The starting design is a 119-residue nanobody modelled against profilin, an actin-binding protein, from Aspergillus. Any effect on binding described here, however plausible, is only a prediction, and the structures are likewise computed rather than measured.

Target sequence: MNANGAVDHLVTQGFTRAAVYSVTAADFAAQGGDWQAGPSDIRLLIDGFSDPDNVVDRDFTINGSQYTLEVRDETLLYCPSDADTILFAHKNGESIVLGEFIVGALSLKEAELNIKEVAYVMATKRP

Starting binder sequence: QVQLVESGGGLVQAGGSLRLSCGASGTDITIIRMGWYRQASGKQRELVASISRSGHARYADSVKGRFTISRDNAKNTVYLQMNSLKPEDTAVYYCKALILRGDFMNLYWGQGTQVTVSS

This is the structural model for those sequences.
Amino acid sequence: MNANGAVDHLVTQGFTRAAVYSVTAADFAAQGGDWQAGPSDIRLLIDGFSDPDNVVDRDFTINGSQYTLEVRDETLLYCPSDADTILFAHKNGESIVLGEFIVGALSLKEAELNIKEVAYVMATKRP
Amino acid sequence: QVQLVESGGGLVQAGGSLRLSCGASGTDITIIRMGWYRQASGKQRELVASISRSGHARYADSVKGRFTISRDNAKNTVYLQMNSLKPEDTAVYYCKALILRGDFMNLYWGQGTQVTVSS
Repeated sequence: MNANGAVDHLVTQGFTRAAVYSVTAADFAAQGGDWQAGPSDIRLLIDGFSDPDNVVDRDFTINGSQYTLEVRDETLLYCPSDADTILFAHKNGESIVLGEFIVGALSLKEAELNIKEVAYVMATKRP
Repeated sequence: QVQLVESGGGLVQAGGSLRLSCGASGTDITIIRMGWYRQASGKQRELVASISRSGHARYADSVKGRFTISRDNAKNTVYLQMNSLKPEDTAVYYCKALILRGDFMNLYWGQGTQVTVSS
């Protein structure tokens, strides 16, 4: 599964929008569902994985919504917005898989399982 | 069952102060974000102030410097201290909370409390 396949799968599973970014370049590899984010906002989110205490009070803008960062575990962040959306971000090696959904469309467990599954399949490079 | 209950609204003269409270009831809840929205007659509901779990606050430009949002996690309560009130602040004020219970996040709204600022 490539990055485009991962994004398409997440959107099929109930995410409104999804994207895959390179950790190093903070550039997107794939996007779906009218994804919009600037490189500085993605860099701030990436920094949240290694230094969450320095980023939890900062706002960042993804898809027109302002998010703040909350940590779920070492490889998984979730970021509530003031616009009734939640952003999940999962770092797997050199890739970050992002999914945005409307509150209530997915449980936290469903969102976590889906985003980690596509990241795993993408990392194994299986068709 | 989770419920949000607002209190502290009322009638006040311009220049006066009010303190709104919003309490969340329920067992085994974690309040991720709370905020105040207001809706003046004939207008869309707008964000007034919000506060994150860590205490990071945001304010609408029209209330910056006059309103202060705070939270008491032990009481599952958010407060809005409203100072230097203007007639333009007249609205129904609604509490909104994003609440995690188990593995589910849900949005809750209070019923609203009327704030009226007389000139």

Residues are numbered sequentially along each chain, without an antibody numbering scheme. The binder's CDR2 faces an acidic stretch of the target that includes D57, D59, E70 and D82. CDR1 lies against the target's T68 and P80. CDR3 covers a more hydrophobic surface formed by the target's Y78, I86, V103 and L108, and its K96 pairs with the target's D84.

## Mutant 1: D103N

The binder's D103, in CDR3, forms a salt bridge with the target's R72, and both packs against L108 and K109 and hydrogen-bonds to their backbone. If D103N is applied, binding is predicted to go down. The mutant has no reliable pose. Since asparagine keeps the size of aspartate, the missing charge is a plausible cause.

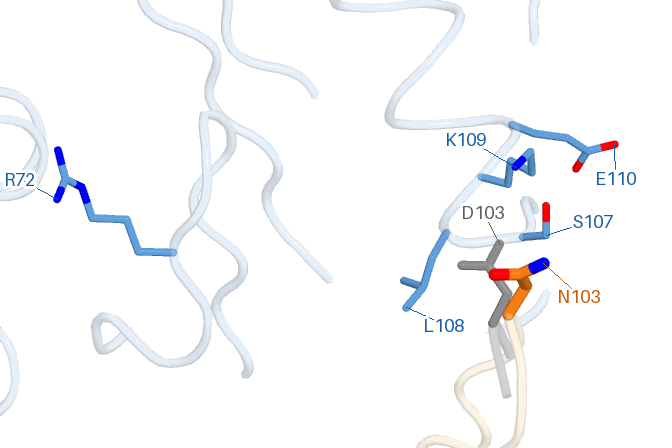
D103N beside the target's R72 and S107 to E110, with the old side chain gray, the new one orange and target residues blue. The close-ups each come from a single predicted structure, whose polar contacts are dashed; the text follows the consensus of the predictions, so the two can differ.

## Mutant 2: R58T

In CDR2, the binder's R58 forms salt bridges with the target's D59 and D82 and rests on Q66. With R58T, predicted affinity falls sharply. The binder cannot be placed with confidence, probably because a short, neutral threonine can neither span these acids nor offset their charge.

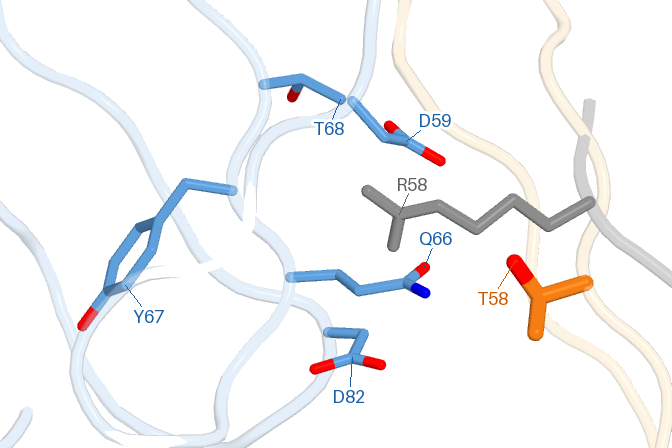
R58T with the target's D59, Q66, Y67, T68 and D82.

## Mutant 3: R53H/H56Y/L100F

The binder's R53 lies against the target's E70, H56 hydrogen-bonds to D59 and the backbone of D57, and L100 touches L108. Swapping in R53H/H56Y/L100F is expected to leave a much weaker binder. No dependable pose emerges. Lost charge or added bulk could be responsible, but the mutations cannot be judged separately.

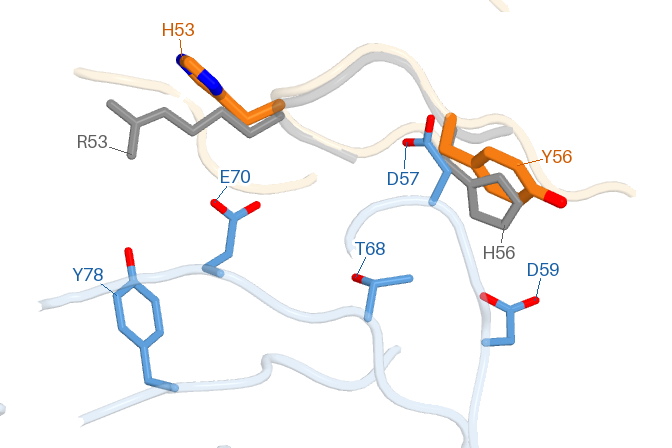
H56Y and R53H, laid onto the earlier design's pose, with the target's D57, D59, T68, E70 and Y78.

## Mutant 4: S52A/R53E/D103E

The binder's S52 only grazes the target's T68, while R53 meets E70 and D103 engages R72, L108 and K109. Incorporating S52A/R53E/D103E is predicted to reduce affinity greatly. The binding geometry is uncertain. Glutamate at 53 might repel the target's E70, and at 103 it might be too long, though neither idea is tested alone.

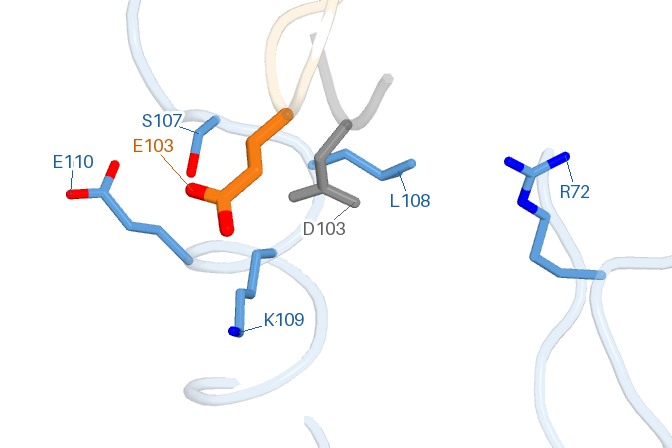
D103E with the target's R72 and S107 to E110.

## Mutant 5: D103Y

This mutation puts an aromatic ring in place of the binder aspartate that sits by the target's R72, L108 and K109. If D103Y were made, predicted binding would be compromised. The modelling settles on no clear pose. Tyrosine, like asparagine, is uncharged, which again suggests that this site prefers an acid.

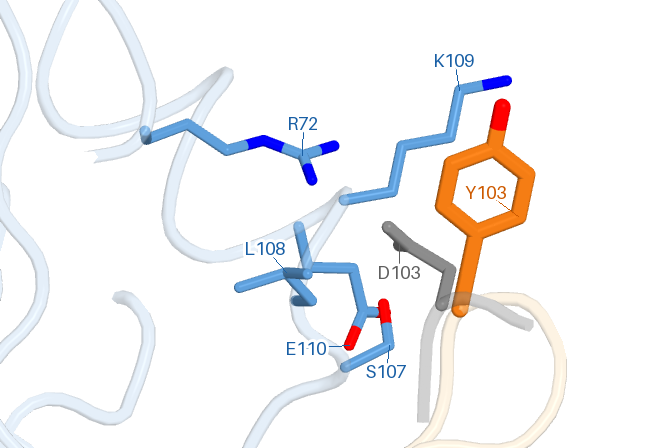
D103Y with the target's R72 and S107 to E110.

## Mutant 6: L107I

The binder's L107, late in CDR3, packs against the target's D84 and V103. If L107I is applied, computed binding goes up markedly, and this becomes the best design so far.

Isoleucine touches the same residues, while in CDR2 the binder's S54 gains packing and a hydrogen bond to the backbone of the target's V56, and R58 gains a hydrogen bond to Q66. The local contacts do not explain so large an effect. A β-branched side chain may steady CDR3 and help seat the whole binder.

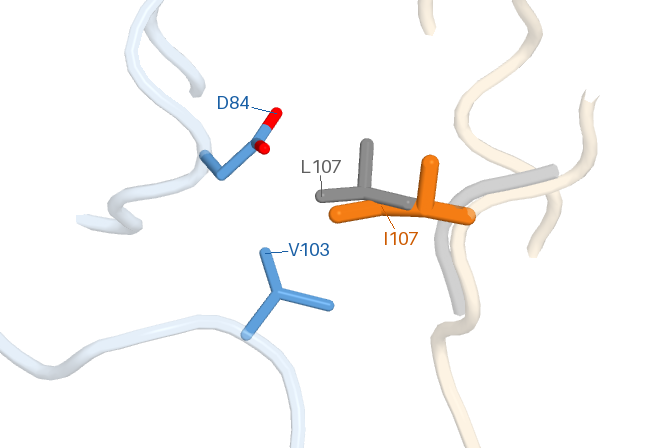
L107I with the target's D84 and V103.

## Mutant 7: S50Y

In the L107I design, the binder's S50, in CDR2, hydrogen-bonds to the target's D82. With S50Y, modelled affinity falls steeply. Tyrosine merely brushes D59 and T68. The target's D82 also loses its contacts with the binder's R33, Y37 and L47, although R33 finds the backbone of S81. The ring is probably too large for the space around D82.

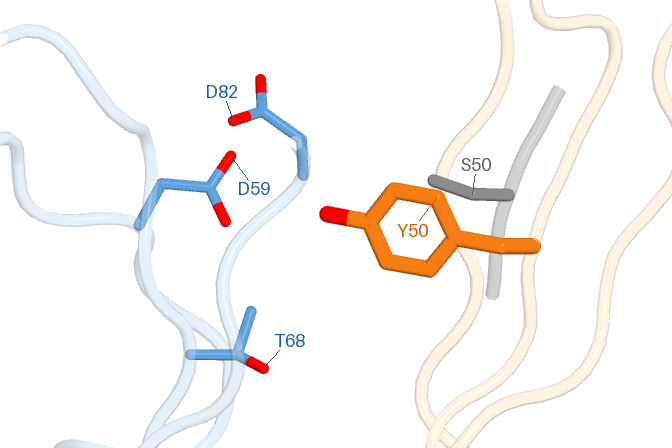
S50Y with the target's D59, T68 and D82.

## Mutant 8: D103N

D103N returns, now alongside L107I, where the binder's aspartate hydrogen-bonds to the target's S107 as well as engaging L108 and K109. Swapping it in is predicted to leave a weaker binder than the best design so far.

Asparagine keeps the backbone pairing with L108 and still touches K109, but loses the hydrogen bonds to S107 and the K109 backbone. The target's L108 begins a helix, and aspartate may be better suited to the exposed amides and partial positive charge typical of such a site.

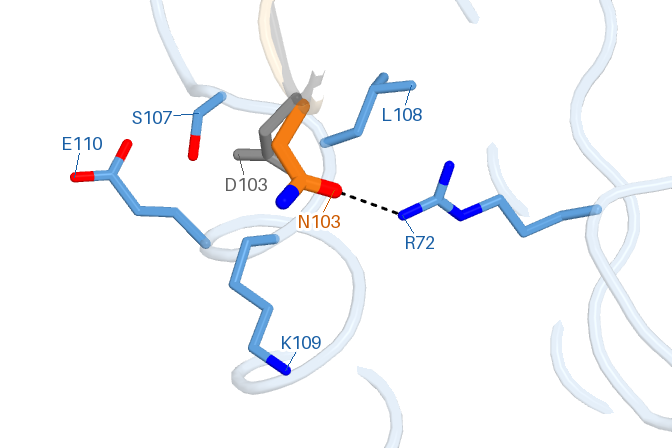
D103N in the L107I design, with the target's R72 and S107 to E110.

## Mutant 9: S54V

The binder's S54, in CDR2, rests on the target's V56 and hydrogen-bonds to its backbone. Incorporating S54V is expected to reduce affinity. Valine keeps the packing but loses the hydrogen bond, so the hydroxyl seems more useful here than extra hydrophobic surface.

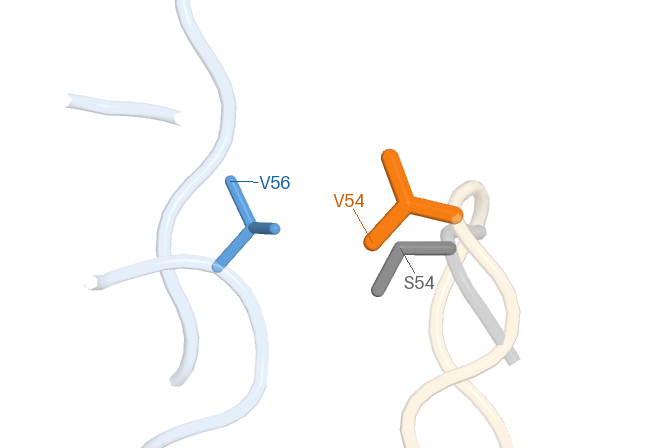
S54V with the target's V56.

## Mutant 10: F104W

The binder's F104, in CDR3, lies against the target's S107. If F104W were made, predicted binding would be improved, and L107I/F104W becomes the best design so far.

Tryptophan extends over the target's G104 and L106 as well as S107, and this wider coverage of the loop is the likely benefit. Elsewhere the binder's I32 reaches the target's E70, while the framework residues Y37 and L47 lose touch with D82, evidently a tolerable loss.

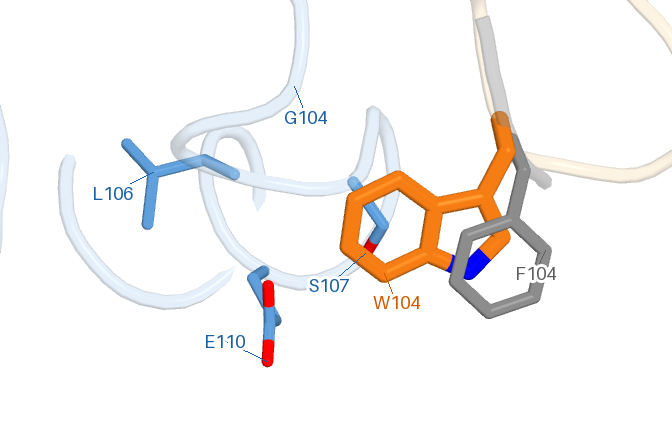
F104W with the target's G104, L106, S107 and E110.

## Mutant 11: R53L

In the best design so far, the binder's R53 both packs against the target's E70 and forms a salt bridge with it. If R53L is applied, binding is expected to go down.

Leucine retains the packing and makes a backbone hydrogen bond to E70, but cannot pair with its charge, which probably accounts for the decline. The binder's K96 gains a bond to the backbone of the target's D82, while S52, S54 and D103 lose contacts with T68, V56 and R72, respectively.

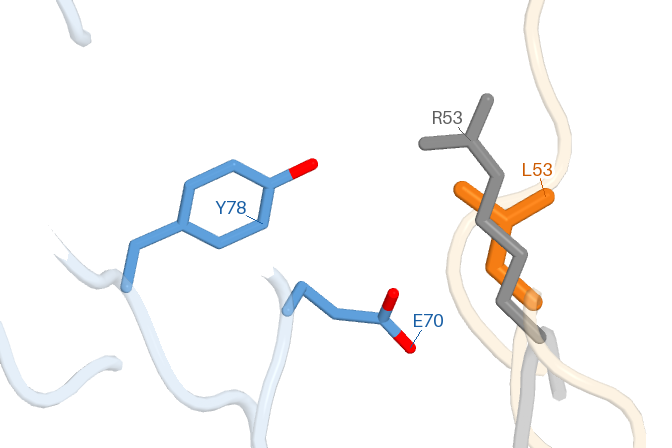
R53L with the target's E70 and Y78.

## Mutant 12: S52Q/L100T/D103Y

The binder's S52 touches the target's T68, L100 packs against L108, and D103 engages R72, L108 and K109. With S52Q/L100T/D103Y, computed affinity falls far below that of the best design so far. There is no trustworthy pose to inspect. D103Y was unfavorable alone and may contribute, but the share of each mutation is unknown.

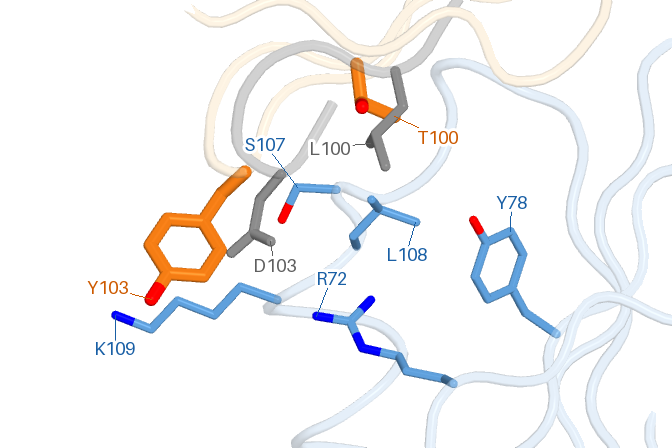
D103Y and L100T with the target's R72, Y78, S107, L108 and K109.

## Mutant 13: R33K/H56R/M105F

The binder's R33, in CDR1, hydrogen-bonds to the target's T68 and forms a salt bridge with D82. H56 bonds to D57 and D59, and M105, in CDR3, sits among Y78, I86 and L108. Swapping in R33K/H56R/M105F is predicted to leave a weaker binder.

Phenylalanine additionally reaches the target's F88 and F101. However, lysine makes only glancing contacts, and arginine at 56 keeps D57 but loses the bond to D59. The binder's I32, S52 and S54 also shed contacts. The losses in CDR1 and CDR2 may outweigh the added packing.

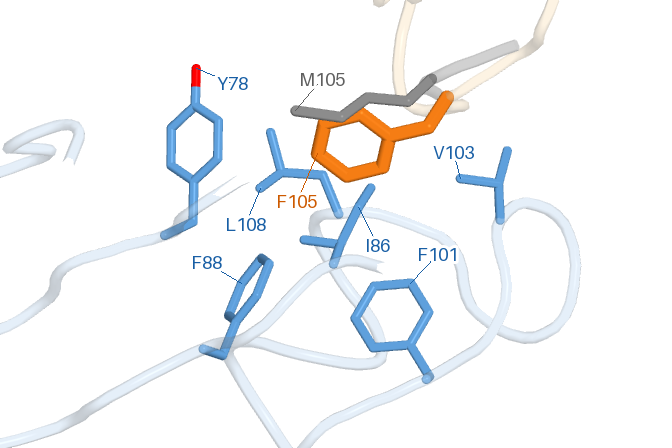
M105F with the target's Y78, I86, F88, F101, V103 and L108.

## Mutant 14: I32L/R33I/M105F

The binder's I32 packs against the target's E70 and P80, R33 engages T68 and D82, and M105 contacts Y78, I86 and L108. Incorporating I32L/R33I/M105F is predicted to boost affinity, and these mutations join L107I/F104W in the best design so far.

Leucine adds the target's Y78, isoleucine trades the arginine's polar bonds for packing on P80 and S81, and phenylalanine again reaches F88 and F101. Smaller shifts go both ways: the binder's L98 gains I86, for example, while D103 loses R72. Broader hydrophobic packing is a reasonable explanation, but no single mutation can be credited, since M105F makes the same contacts in mutant 13.

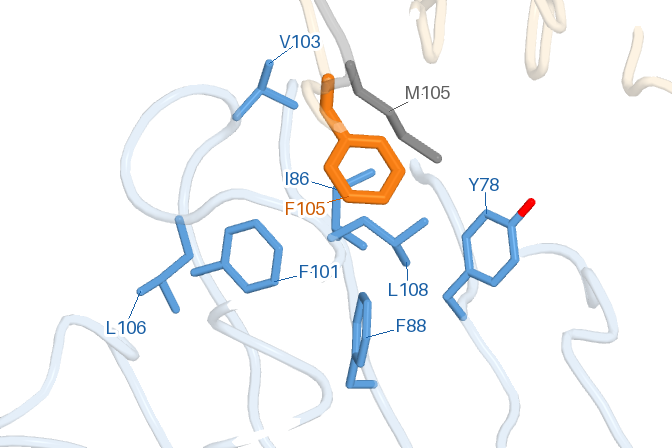
M105F with the target's Y78, I86, F88, F101, V103, L106 and L108.

## Mutant 15: R53I

The binder's R53 still packs against the target's E70 and pairs with its charge. If R53I were made, modelled binding would be compromised. Isoleucine keeps only the packing, while the binder's L32 loses the target's E70 and S54 loses V56. As with leucine, hydrophobic contact appears to be a poor substitute for the salt bridge.

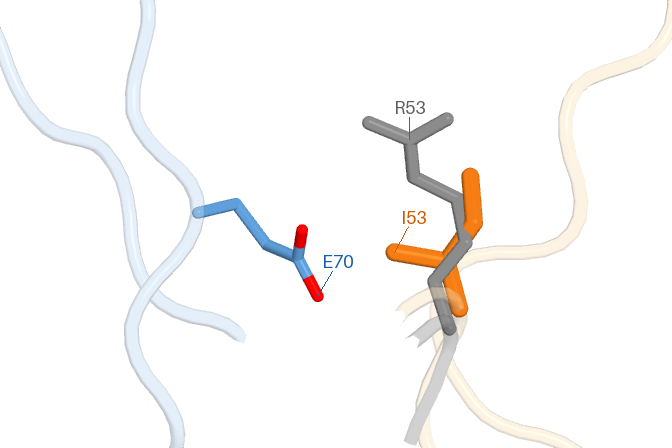
R53I with the target's E70.

## Mutant 16: H56Q/R58L/D103M

The binder's H56 lies along the target's D57 to D59, the binder's R58 engages D59, Q66 and D82, and D103 bonds to S107, L108 and K109. If H56Q/R58L/D103M is applied, predicted binding goes down sharply. No convincing pose is found. The result fits the earlier single mutations that removed charge at 58 and 103, though it isolates none of these changes.

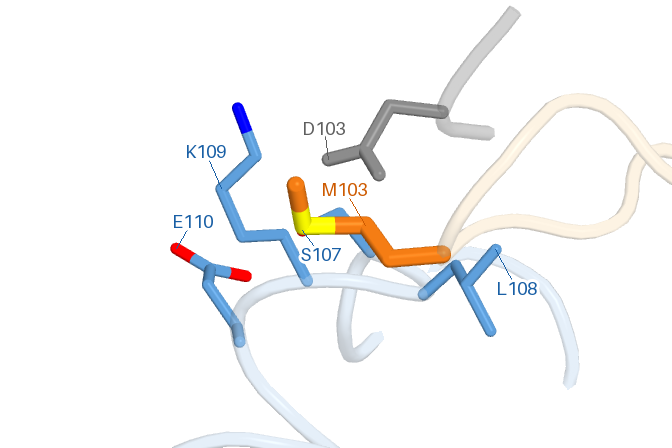
D103M, laid onto the earlier design's pose, with the target's S107 to E110.

## What the target wants from a binder

The best design overall is mutant 14, which carries I32L/R33I/F104W/M105F/L107I. It has a confidently modelled interface and is predicted to bind far better than the starting design.

Final binder sequence: QVQLVESGGGLVQAGGSLRLSCGASGTDITILIMGWYRQASGKQRELVASISRSGHARYADSVKGRFTISRDNAKNTVYLQMNSLKPEDTAVYYCKALILRGDWFNIYWGQGTQVTVSS

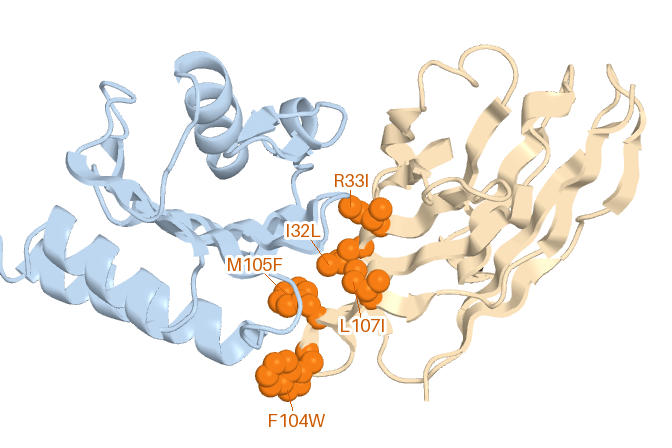
The final complex, with the target pale blue, the binder pale orange and the side chains that differ from the start as orange spheres.

Against the target's acidic stretch, the predictions favor charged and polar side chains in CDR2: arginine at binder position 58 for D59 and D82, arginine at 53 for E70, and serines at 50 and 54 to bond with D82 and the backbone of V56. Histidine at 56 and lysine at 96 also make polar contacts, though neither is tested alone. In CDR3, aspartate is preferred at 103, facing the target's S107 to K109.

The predicted gains come from hydrophobic side chains. Isoleucine at binder position 107, beside the target's V103, and tryptophan at 104, over L106 and S107, each help individually. Leucine at 32, isoleucine at 33 and phenylalanine at 105 are favored as a set, covering the target's Y78, P80, I86, F88 and F101. The predictions argue against neutral replacements at binder positions 53, 58 and 103, a bulky ring at 50, and loss of the hydroxyl at 54.